The site on this target, an ACAD9/ACADV-like C-terminal domain-containing protein from a Verrucomicrobiota bacterium, posed a problem of mixed chemistry. Its helices presented leucine, isoleucine, valine and methionine alongside acids and amides, so a binder had to cover the greasy side chains without stranding their polar neighbors. All structures here were computed, and every change in binding was a model's estimate rather than a measurement.

The target sequence was: MPVQGDQLRGHARQLGHLIRRFNFAVNRALITYREPILDMQLVQERIANAAMDLFASTCVLSRLDGEIQFARRNGDAAAPDHSAANLFLRQSFRRIRGFLAGLTNNDDKSVLATADSCLVEPHS

The starting binder, a nanobody, was: DVQLQASGGGSVQAGGSLRLSCVASQNLLLFVLVGWYRQVPGSQRERVALIFFTNIFYAGSVEGRFTISRDNAKNSIYLQMNNLKPEDSAVYYCRAGGRRTYWGQGTQVTVSS

Structure prediction before any mutation:
């Protein structure tokens, strides 16, 4: 099983890759959609969700790093159980990959058309 | 929740200038889209100037006269309006959007001929 330092380095590498992929994917979406992107709320939502998960993952990773360093300075005992942080990071990275993949490859037209037909009120 | 406070409106003669400000209650870096819209009573709200990340979009009627900017340290969005015309008279609303869209309360701009 990997030691806690190896898990930390693995998370840091994936986070760095996802930050670069985020920047690339957002720029690609701008080139693809141009000005109409200003009205594409579902695309904007995916970008916002990815950005929020990137931010939260940075905070979680920073806390994990601090906890590992504190444990090393004060004894070699295993740090407190980090399973929740590791799970969050795995799930967060999976969500980010999904959001970024969906910026230009999605079913938004069909989703919006279906929702409109379900939400249309009788009109007089 | 997110609050947007717009200010800087007022009355000015044609050819004059005004600077609008909008202060967000949360970090502007959390928003995909920020900018300014305007509305004349009885009409739909129209886009004036928007920032989408580092890309800026202007309505054709204001391009060259208006300049949008943001100051992330102050959580503020600005609209510098030069060479104002009577047709620029409207209530100006700031907008911030991402997962949800938030609107400021608006600030009145009145340009007299």
């Amino acid at each position: 099983m990997p030691v806690q330092g190896d898990q930390l380095r693995g998370h840091a590498r994936q986070l760095g890759h996802l930050i670069r992929r985020f920047n690339f994917a957002v720029n690609r979406a701008l080139i693809t959609y141009r000005e109409p992107i200003l009205d594409m709320q579902l695309v904007q939502e995916r970008i916002a969700n990815a950005a929020m998960d990137l931010f939260a993952s940075t905070c979680v990773l920073s806390r994990l790093d601090g906890e590992i360093q504190f444990a090393r300075r004060n004894g070699d005992a295993a740090a407190p159980d980090h399973s929740a942080a590791n799970l969050f990071l795995r799930q967060s990275f999976r969500r980010i990959r999904g959001f970024l993949a969906g910026l230009t490859n999605n079913d938004d037209k069909s989703v919006l058309a279906t929702a409109d037909s379900c939400l249309v009120e009788p009109h007089s | 929740d997110v609050q947007l406070q717009a200010s800087g409106g007022g009355s000015v003669q044609a050819g004059g200038s005004l600077r609008l400000s909008c202060v967000a209650s949360q970090n502007l870096l959390l928003f995909v889209l920020v900018g300014w819209y305007r509305q004349v009573p009885g009409s739909q709200r129209e886009r004036v100037a928007l920032i989408f990340f580092t890309n800026i979009f202007y309505a054709g009627s204001v391009e060259g006269r208006f300049t949008i900017s943001r100051d992330n340290a102050k959580n503020s969005i600005y609209l510098q309006m030069n060479n104002l015309k009577p047709e620029d008279s409207a209530v100006y609303y700031c907008r911030a959007g991402g997962r949800r869209t938030y609107w400021g309360q608006g600030t009145q701009v009145t340009v007299s001929s």

Numbering ran sequentially along each chain, not by an antibody scheme. At the outset, the binder's framework Arg47 formed salt bridges with target Glu35 and Asp39, CDR1 and CDR2 supplied hydrophobic contacts, and CDR3 reached target Asn49 and Met52. Each step applied substitutions to the incumbent, the best design up to that point.

The first step, T54G, removed a CDR2 threonine that had no steady contact with the target. Grafting it onto the incumbent left the predicted grip about the same. Glycine made no lasting contact either, and the substitution was not kept.

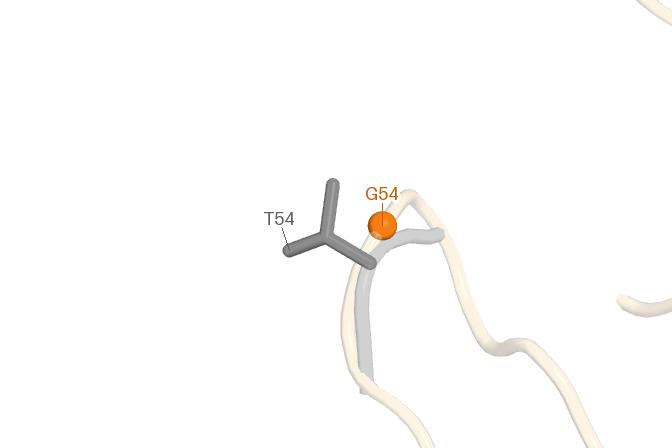
T54G, with no target residue near enough to draw; close-ups show old side chains in gray, new ones in orange and target residues in blue. Throughout, dashed lines are the polar contacts of just the one model drawn; some don't hold up in repeat predictions, and the text doesn't count them.

V32L+F53A changed CDR1 Val32, which lay against target Gln44, Ile47 and Ala48, and CDR2 Phe53, which covered target Phe22, Val26 and Ile47. By the model's reckoning, this variant was a weaker binder than the incumbent. Leu32 lost Ala48, and Ala53 made no steady contact. Both had given up hydrophobic contacts, so either could have been responsible.

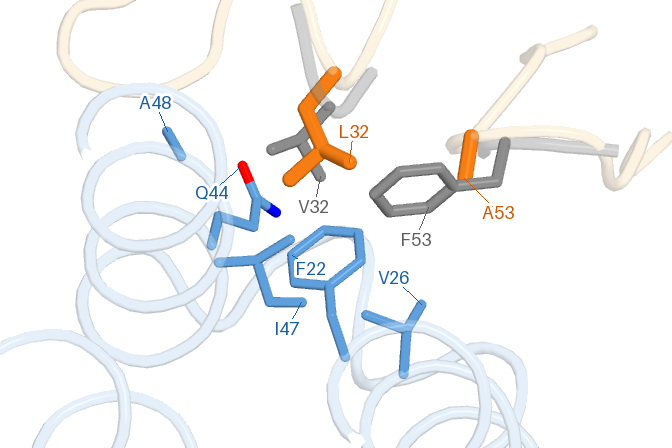
V32L+F53A beside target Phe22, Val26, Gln44, Ile47 and Ala48.

F53L replaced the same ring, over target Phe22, Val26 and Ile47, with a branched aliphatic side chain. Carrying it, the binder was predicted to attach more firmly, and this became the incumbent. Leu53 kept Val26 and Ile47 but let go of Phe22. Perhaps leucine fitted the two aliphatic partners more comfortably, though the contacts alone did not explain the gain.

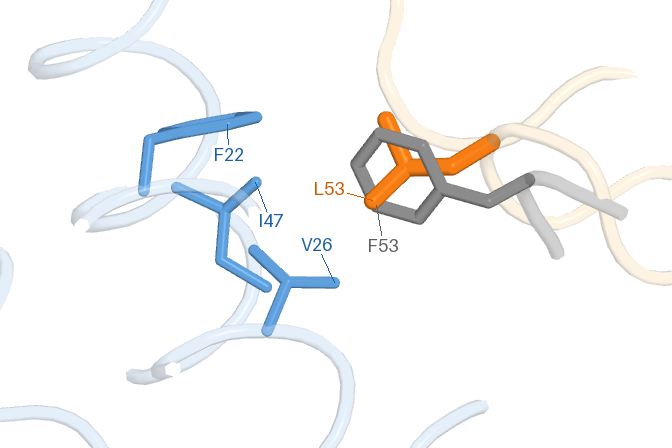
F53L with target Phe22, Val26 and Ile47.

V32A trimmed the valine, which in this incumbent rested on target Ile47 and Ala48. The substitution was predicted to be severely detrimental, and the model could no longer place the binder reliably. A lone methyl group probably left too much of that hydrophobic spot unfilled.

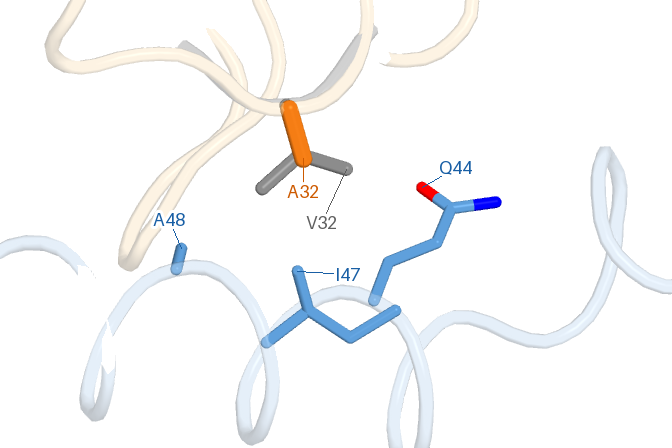
V32A near target Gln44, Ile47 and Ala48.

R95L+R99K altered two CDR3 arginines: Arg95 grazed target Leu38, Gln41 and Gln44, while Arg99 hydrogen-bonded to target Asn49. With both applied, computed binding fell sharply, and no trustworthy complex emerged. Leucine cannot hydrogen-bond through its side chain and lysine lacks arginine's broad guanidinium group, but their effects could not be separated.

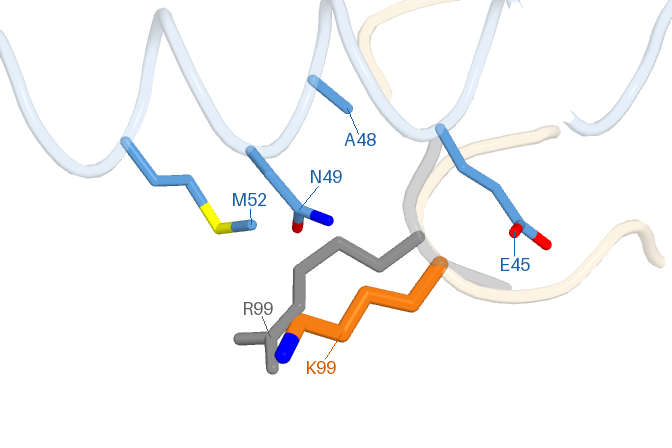
R99K with target Glu45, Ala48, Asn49 and Met52.

F52G deleted a CDR2 ring that touched target Leu30, Ile37, Leu38, Gln44 and Ile47. Here the substitution lowered predicted binding drastically and left the docking uncertain. The ring had bridged a cluster of aliphatic side chains, and its removal presumably hollowed out the interface's core.

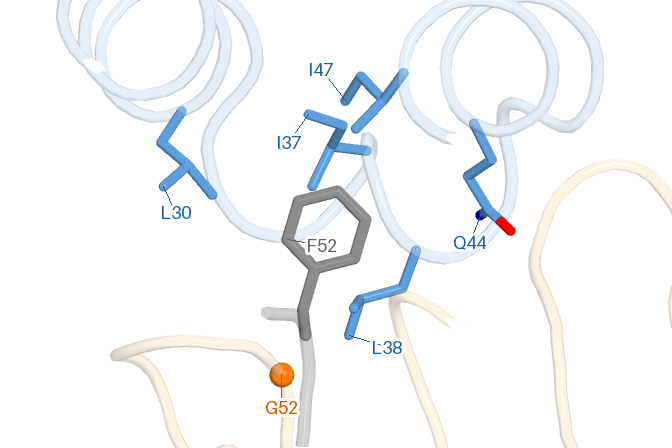
F52G laid onto the incumbent's pose, with target Leu30, Ile37, Leu38, Gln44 and Ile47.

V32L, now on its own, lengthened the valine facing target Ile47 and Ala48. Adding it to the incumbent loosened the modelled grip. Leucine touched the same two residues, which suggested a problem of shape, since it branches one carbon farther from the backbone than valine does.

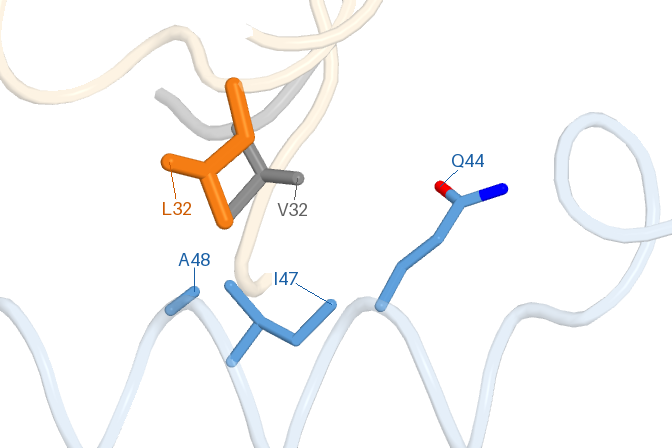
V32L near target Gln44, Ile47 and Ala48.

T54A returned to the CDR2 threonine that made no steady target contact. The model judged this variant about as good a binder as the incumbent, which stayed. Alanine also stood clear of the target, so, as with glycine, there seemed little to gain or lose.

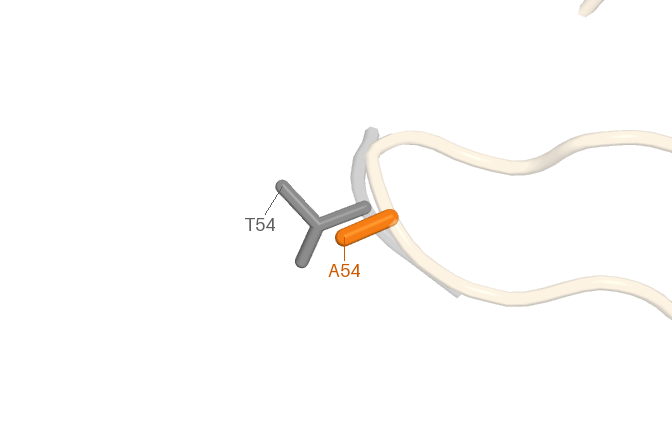
T54A, with no target residue close enough to show.

L33F+G98L enlarged CDR1 Leu33, which brushed target Leu38 and Gln44, and CDR3 Gly98, whose backbone hydrogen-bonded to target Gln41. With this pair, the binder was expected to attach far less firmly, and its position became unreliable. Crowding at either site was plausible.

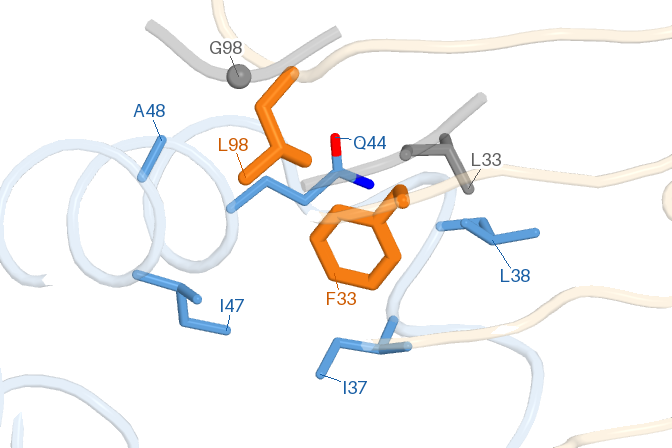
L33F+G98L with target Ile37, Leu38, Gln44, Ile47 and Ala48.

L30P+R99K changed the binder's CDR1 Leu30, which leaned on target Met52, and Arg99, the hydrogen-bond partner of target Asn49. The pair was predicted to be highly detrimental, with no dependable binding mode. Lysine at 99 had now appeared in two large losses, but never alone, and proline could have distorted CDR1.

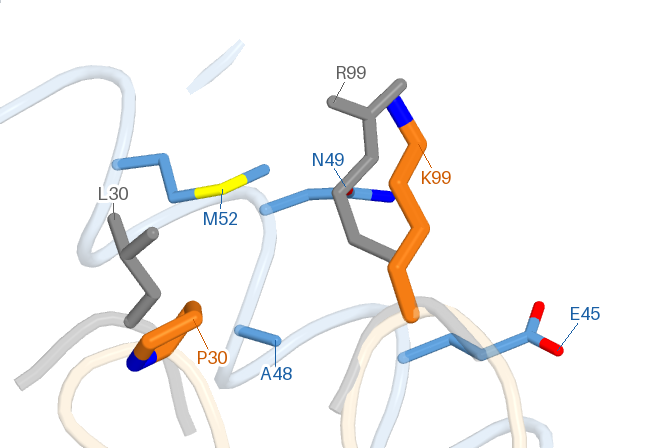
L30P+R99K with target Glu45, Ala48, Asn49 and Met52.

T101E put an acid in place of a CDR3 threonine that hydrogen-bonded to target Gln41. Once it was applied, predicted binding stayed roughly flat, and the incumbent stood. Glu101 only skimmed Gln41, so the threonine's hydrogen bond appeared dispensable.

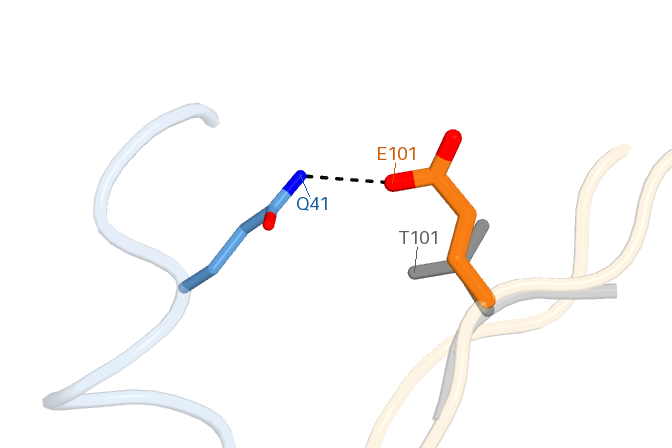
T101E next to target Gln41.

R95N+G98A changed Arg95, at the fringe of target Leu38, Gln41 and Gln44, and Gly98, with its backbone bond to Gln41. Here the pair lowered computed binding. Asn95 had no steady partner, while Ala98 lost the hydrogen bond and just reached target Ala48. A methyl group may have shifted the loop, although shortening the arginine could also have mattered.

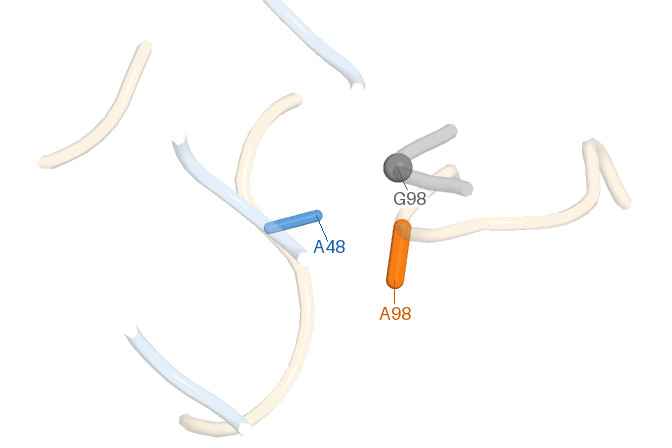
G98A next to target Ala48.

F52L+R99F replaced Phe52, nestled among target Leu30, Ile37, Leu38, Gln44 and Ile47, and Arg99, bonded to target Asn49. Grafting both onto the incumbent greatly loosened the predicted grip, and the model found no convincing arrangement. Leucine offered less surface than the ring, and phenylalanine could not replace arginine's hydrogen bond; either might have sufficed.

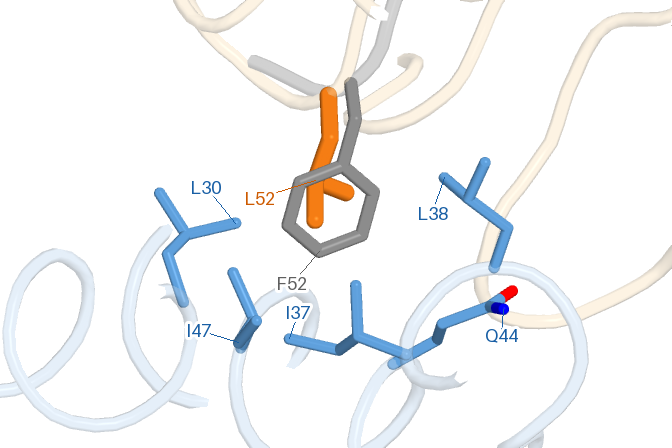
F52L among target Leu30, Ile37, Leu38, Gln44 and Ile47.

F57W enlarged a CDR2 ring lying against target Glu35 and Leu38. By the model's estimate, the variant bound about as well as the incumbent, and it was not adopted. Trp57 kept both contacts and added a hydrogen bond to Glu35. That bond may have earned little because water competes well for an exposed carboxylate.

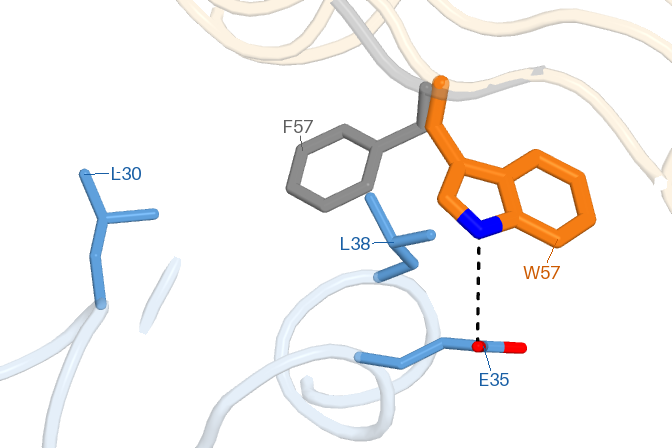
F57W with target Leu30, Glu35 and Leu38.

G97S+T101H changed CDR3 Gly97, which had no steady target contact, and Thr101, bonded to target Gln41. Carrying both, the binder was predicted to hold on more firmly, and it became the incumbent. Ser97 lightly touched target Gln44, while His101 lay against Gln41 and hydrogen-bonded to target Glu45. Elsewhere, the binder's Arg99 gained target Ala48 and its Phe52 lost Gln44. Histidine can donate to a carboxylate as glutamate ordinarily cannot, an attractive explanation, but serine might equally have helped by steadying the loop.

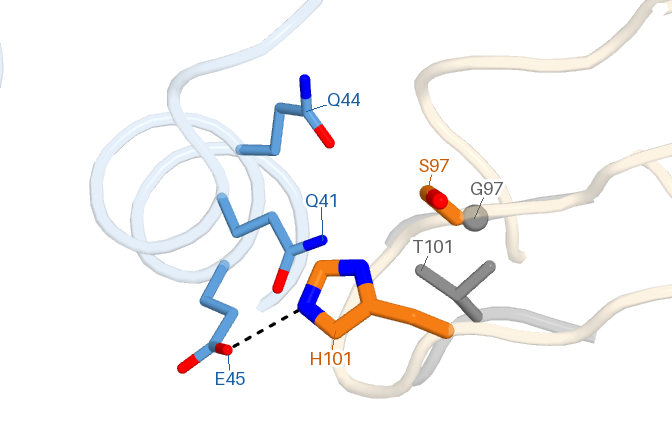
G97S+T101H with target Gln41, Gln44 and Glu45.

V32I added a carbon to the valine, now touching target Gln44, Ile47 and Ala48. It was predicted to be about neutral and was not retained. Ile32 kept all three contacts, and the binder's Arg95 gained hydrogen bonds to Gln44 and the backbone of target Leu38, to no evident benefit. Unlike alanine and leucine, isoleucine shares valine's beta branch, which may have been what this position needed.

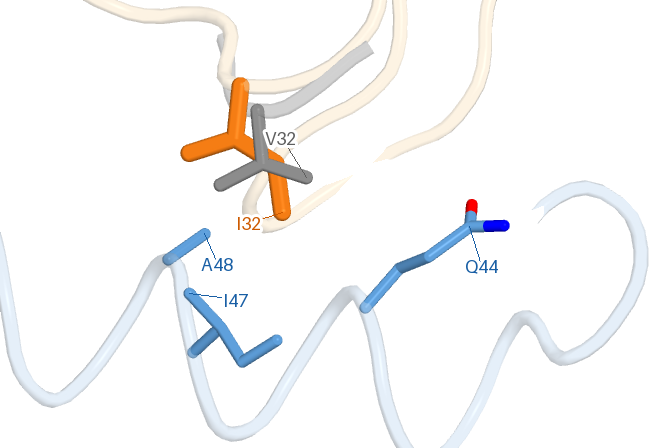
V32I against target Gln44, Ile47 and Ala48.

L50K+F52L changed CDR2 Leu50, which sat on target Leu38, and Phe52, which spanned target Leu30, Ile37 and Leu38. With these applied, modelled binding dropped steeply. Lys50 still met Leu38, but Leu52 retained only Ile37. The binder's Leu33, Leu53 and Asn55 picked up target Gln44, Phe22 and Leu30, respectively, while its Val32 lost Gln44. This reshuffling evidently did not make up for a smaller core side chain, a charge beside a hydrophobic patch, or both.

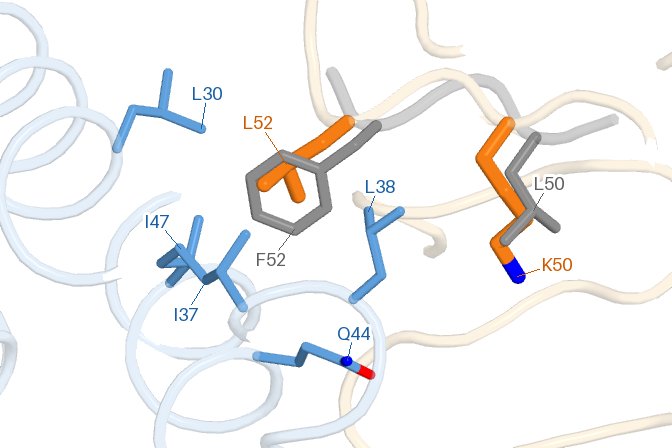
L50K+F52L with target Leu30, Ile37, Leu38, Gln44 and Ile47.

G98W introduced an indole where glycine passed lightly by target Gln44, Glu45 and Ala48. Here the substitution cut predicted binding heavily, leaving no credible placement. Every variant with a side chain at 98 had fared worse, and this one isolated the position. The loop probably needed glycine's small size or backbone freedom.

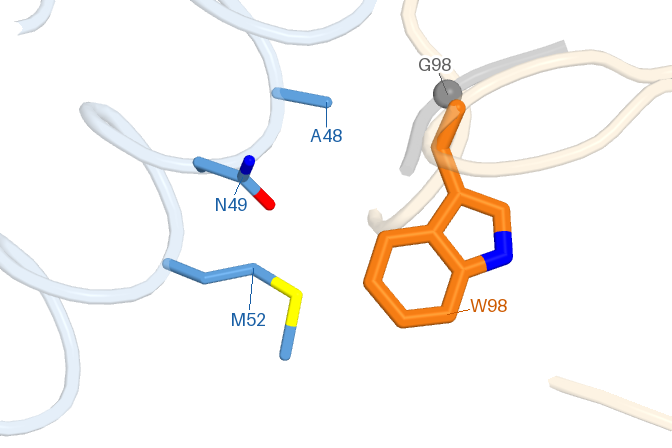
G98W near target Ala48, Asn49 and Met52.

L30M exchanged the binder's Leu30, resting on target Met52, for a more flexible side chain. Grafting it onto the incumbent left the computed grip essentially unchanged, and it was not kept. Met30 made no steady contact, suggesting that this peripheral touch contributed little.

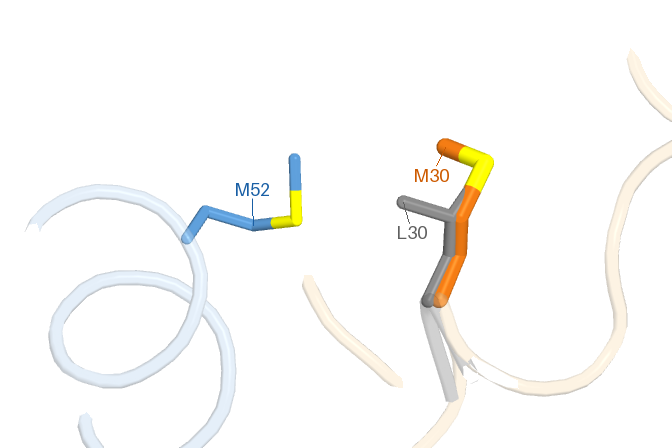
L30M near target Met52.

The best design overall was therefore F53L+G97S+T101H. It was predicted to bind far better than the start, although its modelled interface was only moderately confident.

Its sequence was: DVQLQASGGGSVQAGGSLRLSCVASQNLLLFVLVGWYRQVPGSQRERVALIFLTNIFYAGSVEGRFTISRDNAKNSIYLQMNNLKPEDSAVYYCRASGRRHYWGQGTQVTVSS

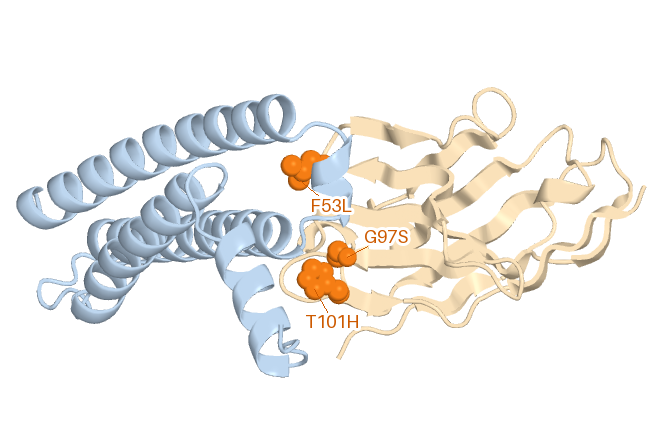
The final complex, with the target in pale blue, the binder in pale orange and side chains that differ from the start as orange spheres.

The predictions favored a closely fitted hydrophobic center: on the binder, phenylalanine at 52 over target Leu30, Ile37 and Leu38, valine or isoleucine at 32 against target Ile47 and Ala48, and leucine at 53 on target Val26 and Ile47. The binder's Leu50 and either phenylalanine or tryptophan at 57 completed the cover of Leu38.

Around that center, the favored design met the target's polar groups with Ser97 and His101, tested only together, near Gln41, Gln44 and Glu45. It retained Arg99 at target Asn49, though that residue was never changed alone, and Arg47 at target Glu35 and Asp39, which was never changed at all. Binder position 54 tolerated small residues, and 30 accepted methionine. The predictions argued against stripping the ring from 52, putting alanine or leucine at 32, or adding bulk at Gly98, and they did not reliably reward an extra hydrogen bond.